The starting design is a 75-residue minibinder directed at a MarR family DNA-binding transcriptional regulator from Bacteroidota. Every structure and binding outcome described here is a computed prediction, not a measurement.

Target sequence: MNTNLSTQEIYTLLTGRLSMTLNRTLLQQFKANNIPLTREQWSILAVLWKEDGCSQQTLATETHRDKPSVTRLLDKMEKDNLIVRKAHENDRRLNLIYLTEKGKSYEKDAFRIVNEIELIATKGLTDFQIQNLKDAVRTIMSNIENR

Starting design: SFSDNFSLIEWIMRASLQLLKELVKILSESKDPEEFKEERAVLKQISKDWVDAIESGEEDGDDEFVKLLRKFIKQ

Folding the sequences together gives this model.
């Protein structure tokens, strides 16, 4: 297959160089604002802030991580007092993940920081352009996954 | 499918990581070393950058992802 994609276009489209730059900016802002969260911890907390009491499988699915990776991350977060595990009341073999008060405490500032970075990064883009970008990426992922 | 539960920035970061993973898998499985030669070179350097970032704590990644990237880098 011969494509006309330049090396730079593939770099930008395929690899997350944008993602790496955004992540570094996010972590720098978290540090500047005394939010001691890693990106992976924020990813878990973002799900829990919307839906406390999630299973590990839900967290794995929503964060696109395999289950052993989520387990290791949750072990760290529990040690840092960001979450606790509690047995499901109807199935003791199923553990649900709940925020602690410390885990809840970062939501407002983390949301503000992420929103500020997003506004800067998307300056000049319409909502239509942003939605088209999302749709195009979803289509690409679907085509790759269904090969 | 990807959820719209996250900010655009988080969504971009997750989508980019997943795209890198899938492309590295595809290129690692290709038996023609001249197929996608320029893309391979760019993705090898990006894979090195990702491994360095994960090991320094700047990026998100697990041991299986790092293993995949290291294997691809050696090709």
């Amino acid at each position: 297959m011969n494509t006309n994609l330049s090396t730079q276009e593939i770099y930008t489209l395929l690899t997350g160089r944008l993602s790496m730059t955004l992540n570094r900016t996010l972590l720098q802002q978290f540090k500047a604002n005394n939010i001691p969260l890693t990106r992976e911890q924020w990813s878990i907390l973002a799900v829990l802030w919307k839906e406390d009491g999630c299973s590990q499988q839900t967290l794995a699915t929503e964060t696109h991580r395999d289950k052993p990776s989520v387990t290791r991350l949750l072990d760290k977060m529990e040690k840092d007092n960001l979450i606790v595990r509690k047995a499901h009341e109807n199935d003791r073999r199923l553990n649900l993940i709940y925020l602690t008060e410390k885990g809840k405490s970062y939501e407002k500032d983390a949301f503000r920081i992420v929103n500020e970075i997003e506004l800067i990064a998307t300056k000049g883009l319409t909502d239509f352009q942003i939605q088209n970008l999302k749709d195009a990426v979803r289509t690409i992922m679907s085509n790759i996954e269904n090969r | 499918s990807f959820s719209d539960n996250f900010s655009l920035i988080e969504w971009i970061m997750r989508a980019s990581l997943q795209l890198l993973k899938e492309l590295v898998k595809i290129l690692s499985e290709s038996k023609d070393p001249e197929e996608f030669k320029e893309e391979r070179a760019v993705l090898k350097q990006i894979s090195k950058d990702w491994v360095d970032a994960i090991e320094s704590g700047e990026e998100d990644g697990d041991d299986e992802f790092v293993k995949l990237l290291r294997k691809f880098i050696k090709q």

The binder's first helix lies along a largely helical target surface, setting I9, I12 and M13 against a patch that includes target L18, L22 and I117. Further along, binder L19 meets target M141. The second helix brings I46 and W50 against the target's Y11 to M20 stretch, and the acidic loop that follows runs past target R24, E40 and D66. Each round alters the template, meaning the best design so far.

## Round 1: L20W and D49W

With L20W and D49W, the design underperforms the template in silico. In the template, binder L20 on the first helix touches target T15, while D49 on the second forms a salt bridge with target R17 and rests on M20. The variant cannot be placed with confidence. Crowding by the indole rings or loss of the charge pair could be responsible.

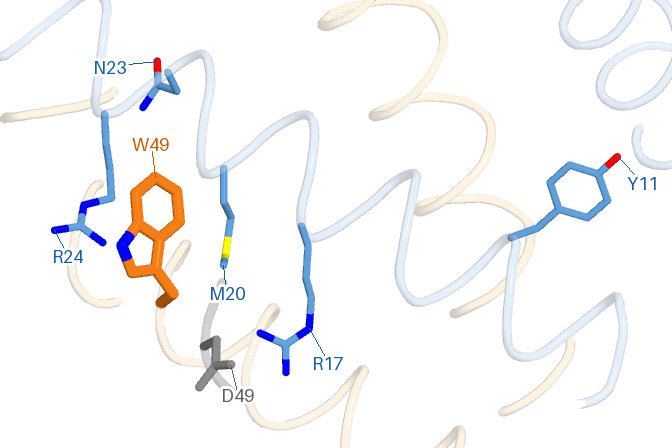
Close-up of D49W near target Y11, R17, M20, N23 and R24, with the old side chain gray, the new one orange and target residues blue. In every panel, a dashed line is a polar contact in that particular model; the text follows the consensus of the predictions, so the two can differ.

## Round 2: N5D and I9V

The pair N5D and I9V performs on a par with the template. Binder position 5, in the opening loop, trades a hydrogen bond to target E62 for a backbone bond to target K50. V9 still reaches target L22, I117 and E118, suggesting that a smaller branched side chain can serve here.

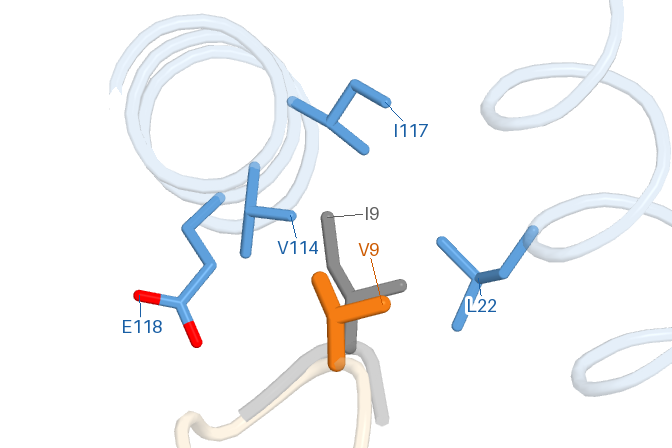
I9V beside target L22, V114, I117 and E118.

## Round 3: F2M and L19Q

The variant carrying F2M and L19Q underperforms in silico. Binder F2 only grazes target R138, whereas L19 lies against target M141. No reliable pose emerges. A polar amide may suit that methionine poorly, although F2M could also contribute.

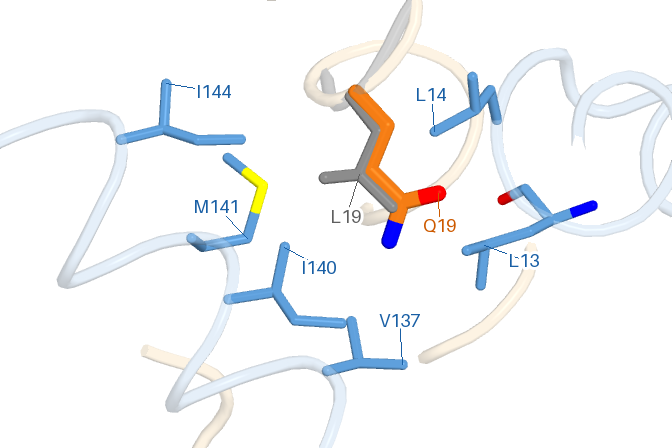
L19Q, with the variant laid onto the template's pose, near target L14, V137, M141 and I144.

## Round 4: M13Y

M13Y leaves predicted binding about the same. The binder's methionine touches target S19, L22, N23, R39 and W42, while the tyrosine keeps only R39. Nearby, binder I12 gains contact with target S19, which may partly compensate. M13 thus appears less essential than its central position suggests.

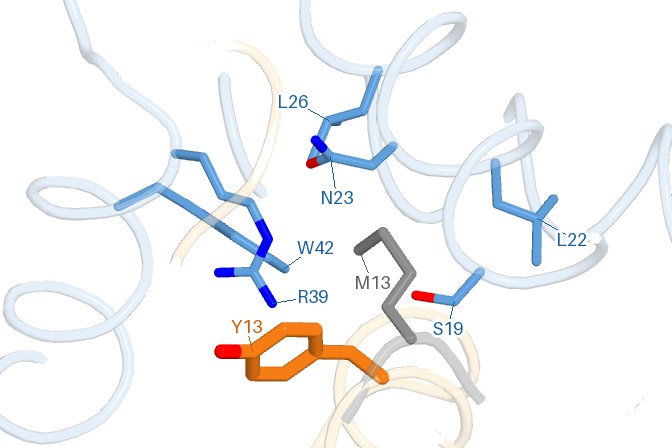
M13Y among target S19, L22, N23, R39 and W42.

## Round 5: I9R

Making the replacement I9R yields a computed tie with the template. The arginine leaves target I117 but lies along L22 and L26 and hydrogen-bonds to N23. Its long aliphatic stem may stand in for isoleucine, while its charge near target R39 may cancel any gain.

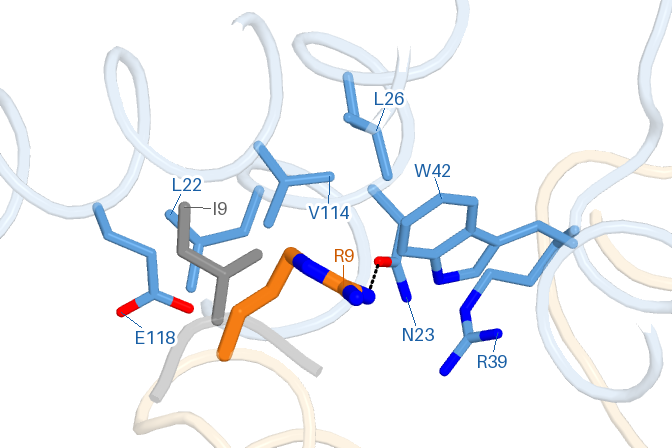
I9R with target L22, N23, L26, R39 and E118.

## Round 6: S16D and L19R

Together, S16D and L19R underperform in silico. Binder S16 has only glancing contact with target L14, T15 and S19, and L19 covers target M141. The variant's position on the target is uncertain. Both replacements put charge against an uncharged surface, where shedding water is probably costly.

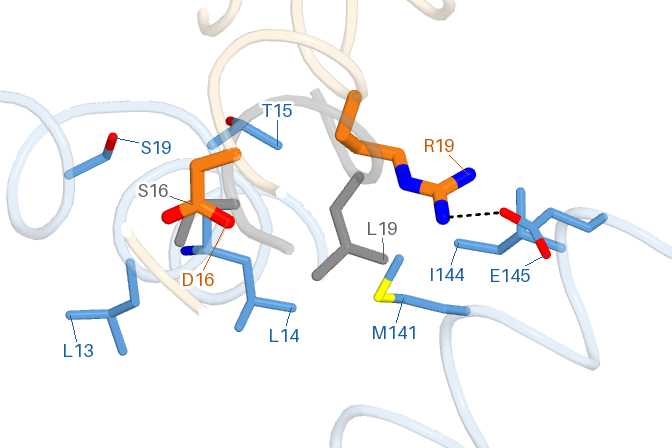
S16D and L19R near target L14, T15, S19, M141 and I144.

## Round 7: F6V and L17K

With F6V and L17K, the design outperforms the template in silico. Binder F6, in the opening loop, contacts target A46, V47 and E62, all of which valine gives up. Position 17 on the first helix has no persistent target contact as either leucine or lysine.

Elsewhere, binder F2 engages target R138 and M141, and the I9 backbone bonds to target E118. The binder may have settled differently, but the local contacts do not explain the gain. Both replacements enter the template.

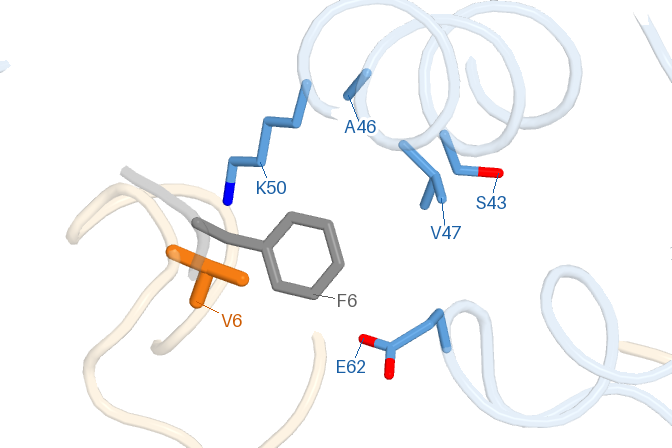
F6V beside target S43, A46, V47, K50 and E62.

## Round 8: W50F

W50F underperforms the new template in silico. The binder's tryptophan rests on target M20 and hydrogen-bonds to the backbone of target T15. Phenylalanine retains M20 and adds G16, but has no ring NH to donate. The missing bond plausibly explains the decline, though binder E10 also loses the salt bridge that it makes with target R39 in this template.

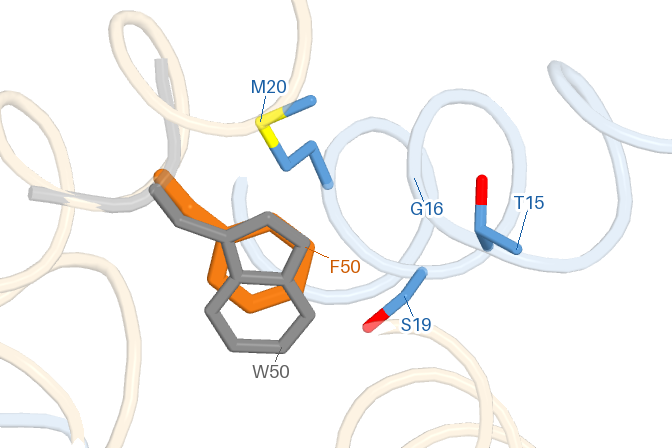
W50F against target T15, G16, S19 and M20.

## Round 9: I46L and D63E

Combining I46L with D63E gives a design that underperforms in silico. On the second helix, binder I46 sits against target T15, which leucine merely brushes. At the start of the third, E63 preserves the salt bridge to target R72 but loses the backbone bond that D63 makes to target S69. Either change in shape could loosen the fit.

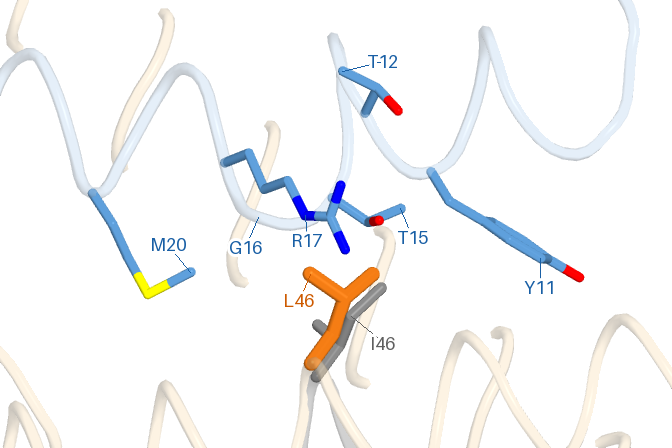
I46L near target T12, T15, G16, R17 and M20.

## Round 10: E59S

E59S neither outperforms nor underperforms the template appreciably. In the binder's acidic loop, E59 hydrogen-bonds to target S19, N23 and the M20 backbone. The short serine bonds to target E40 instead. New bonds from binder R14 to target H64 and binder S16 to target S19 may balance the losses.

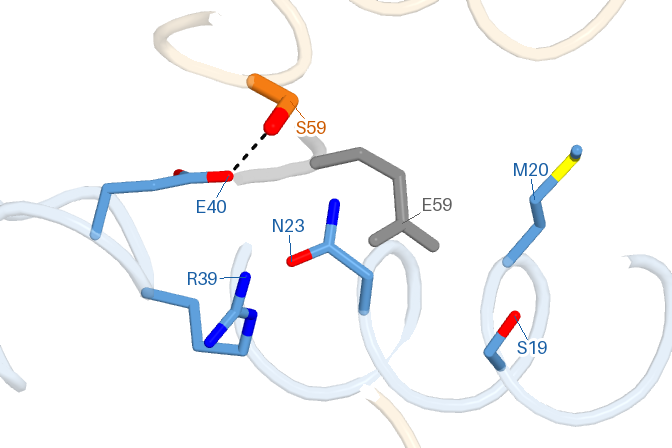
E59S with target S19, M20, N23, R39 and E40.

## Round 11: L19G and E29M

The design with L19G and E29M underperforms by a wide margin in silico. Binder L19 covers target L14, T15 and M141 in the template, and E29 pairs with target R147. Glycine removes the hydrophobic side chain and tends to destabilize helices, while methionine cannot form the salt bridge. No dependable pose remains. Each paired change involving L19 has fared badly, which implicates the leucine without isolating it.

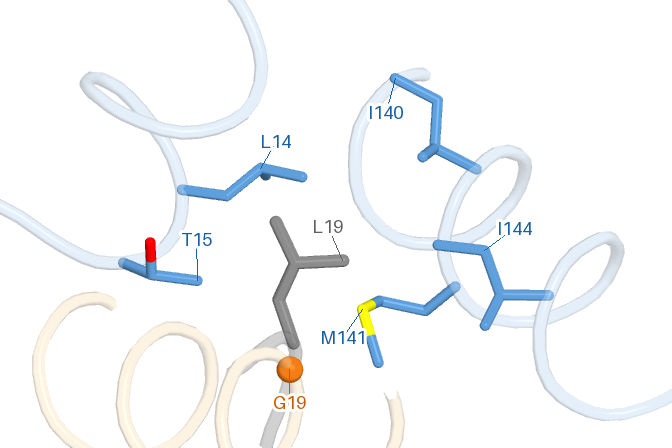
L19G near target L14, T15, I140, M141 and I144.

## Round 12: I12V

I12V outperforms the template by a wide margin in silico. Binder I12 meets target L18 and L22, and valine keeps both while adding S19. Binder I9 also regains target L22, W50 reaches target G16, and D63 adds a hydrogen bond to target S69. Removing one methylene group probably lets the first helix seat more snugly, with benefits across the interface. V12 joins the template.

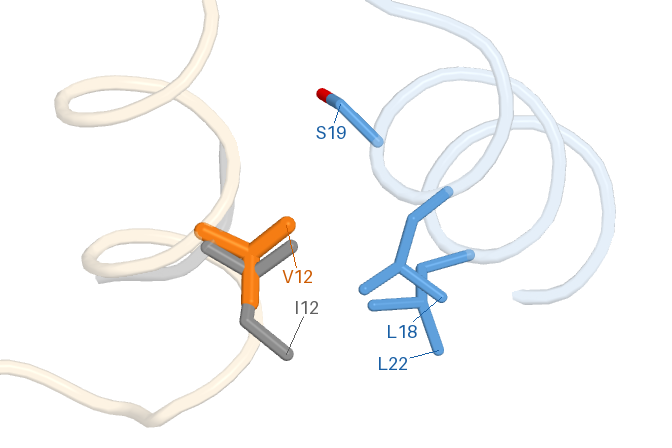
I12V against target L18, S19 and L22.

## Round 13: R14Q and D63E

When R14Q accompanies D63E, the design strongly underperforms in silico. Binder R14, on the first helix, hydrogen-bonds to target H64 and the backbone of target E62, whereas glutamine only rests against H64. Binder E63 again holds target R72 but gives up the bonds to S69. Polar anchoring is lost at separate sites, and both may matter.

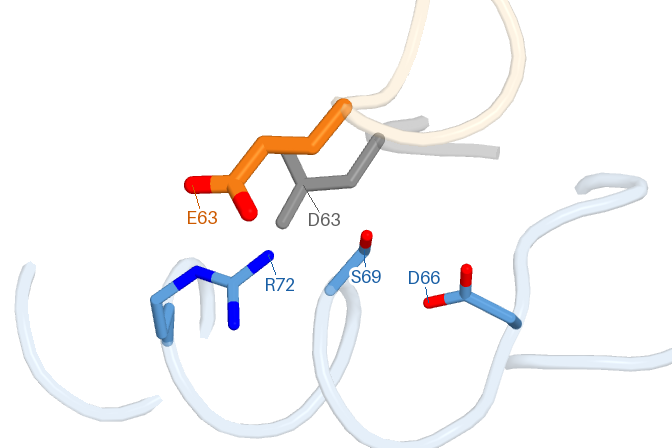
D63E beside target D66, S69 and R72.

## Round 14: R14K and E38D

R14K with E38D also underperforms in silico. Binder K14 scarcely reaches target E62 and H64, and the shorter D38 on the second helix loses the hydrogen bond from E38 to target Q8. Both replacements conserve charge, so reach and bonding geometry are the likelier problems.

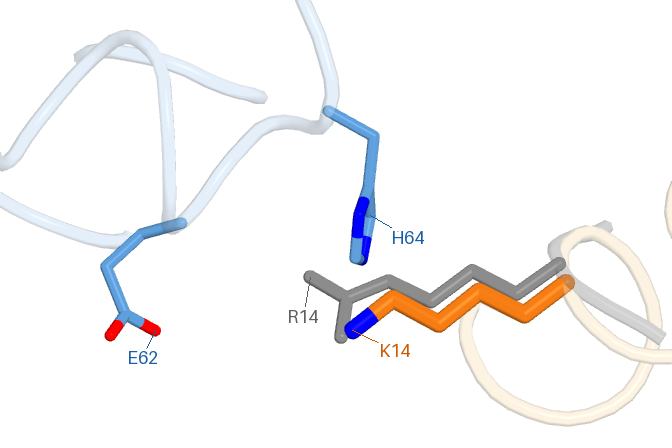
R14K near target E62 and H64.

## Round 15: E10I

Alone, E10I underperforms the template heavily in silico. The binder's glutamate forms a salt bridge with target R39, and isoleucine exchanges it for contact with target W42. Binder D60 takes over the pairing with R39, but I9 loses target L22 and W50 loses target G16. The first helix seems to need a charged anchor here more than extra hydrophobic surface.

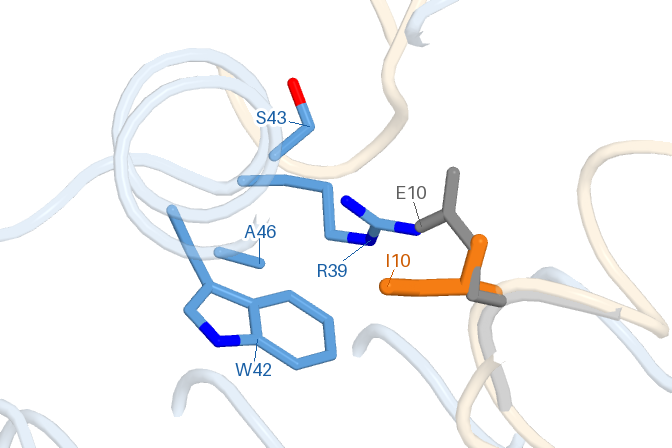
E10I among target R39, W42, S43 and A46.

## Round 16: R14Q

On its own, R14Q underperforms in silico. The binder again keeps contact with target H64 while losing the hydrogen bonds to H64 and the E62 backbone. Given the lysine result as well, arginine's long reach and branched set of donors appear to matter. The decline is smaller than in round 13, suggesting that D63E carried its own cost there.

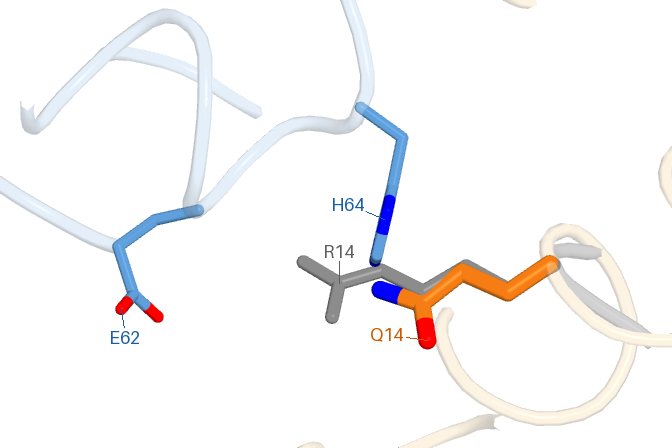
R14Q near target E62 and H64.

## Round 17: D60E and D63P

The combination of D60E and D63P falls far short of the template in silico. Binder D60 bonds to target S43 and R65, despite lying near the like-charged target E40. The longer E60 remains near E40 but shifts to target T38, Q41 and L73. Binder P63 touches target R72 without the salt bridge or the bonds to S69. The pose changes, and binder R14 loses the target E62 backbone, so the damage probably extends beyond the loop.

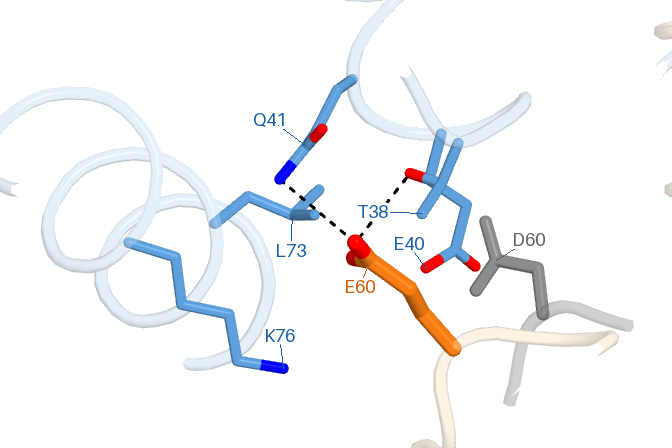
D60E near target T38, E40, Q41, L73 and K76, with the old binder laid onto the new pose.

## Round 18: E59Q and D60P

With E59Q and D60P, the design outperforms the template in silico. Binder Q59 keeps the hydrogen bonds to target S19 and N23, though not the one to the M20 backbone. P60 gives up the bonds to target S43 and R65 and instead nestles against R39 and R65. Removing negative charge near target E40 may relieve repulsion, and proline may steady the loop, but the individual contributions are unresolved. Both replacements are kept.

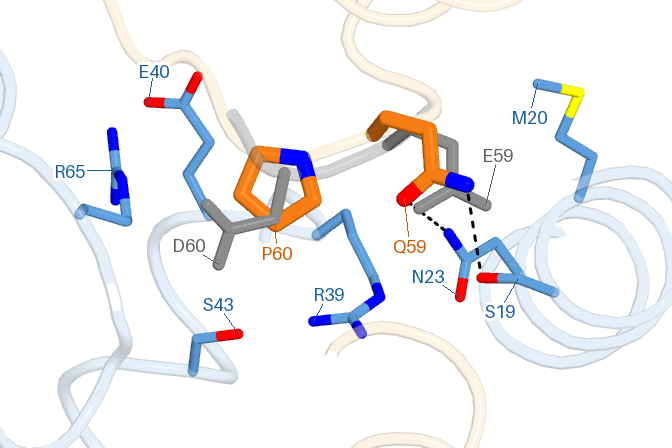
E59Q and D60P among target S19, M20, N23, R39, E40, S43 and R65.

## The final design

The round 18 design is the best overall, carrying F6V, I12V, L17K, E59Q and D60P. It far outperforms the starting design in silico, and its interface is predicted with confidence.

Final design: SFSDNVSLIEWVMRASKQLLKELVKILSESKDPEEFKEERAVLKQISKDWVDAIESGEQPGDDEFVKLLRKFIKQ

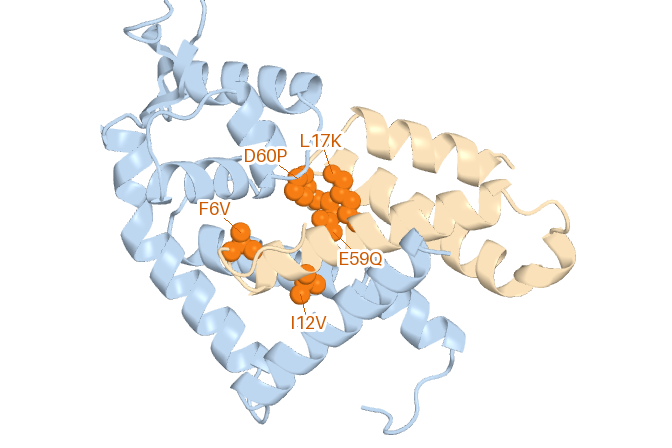
The whole final complex, with the target pale blue, the binder pale orange and side chains that differ from the start shown as orange spheres.

## What the target wants

The predictions favor a closely seated first helix with a compact valine at binder position 12, against target L18, S19 and L22. Binder positions 9 and 13 are more tolerant.

They also favor specific polar anchors: binder E10 for target R39, binder R14 for target H64 and the E62 backbone, and binder W50 for the target T15 backbone. Evidence from paired replacements supports binder L19 over target L14, T15 and M141, binder D63 beside target S69 and R72, and the neutral Q59 and P60 in the binder's loop.

Designs are predicted to fare better when they avoid polar residues or glycine at binder position 19, tryptophans together at 20 and 49, and anchor replacements that keep charge or aromatic character but sacrifice hydrogen bonds.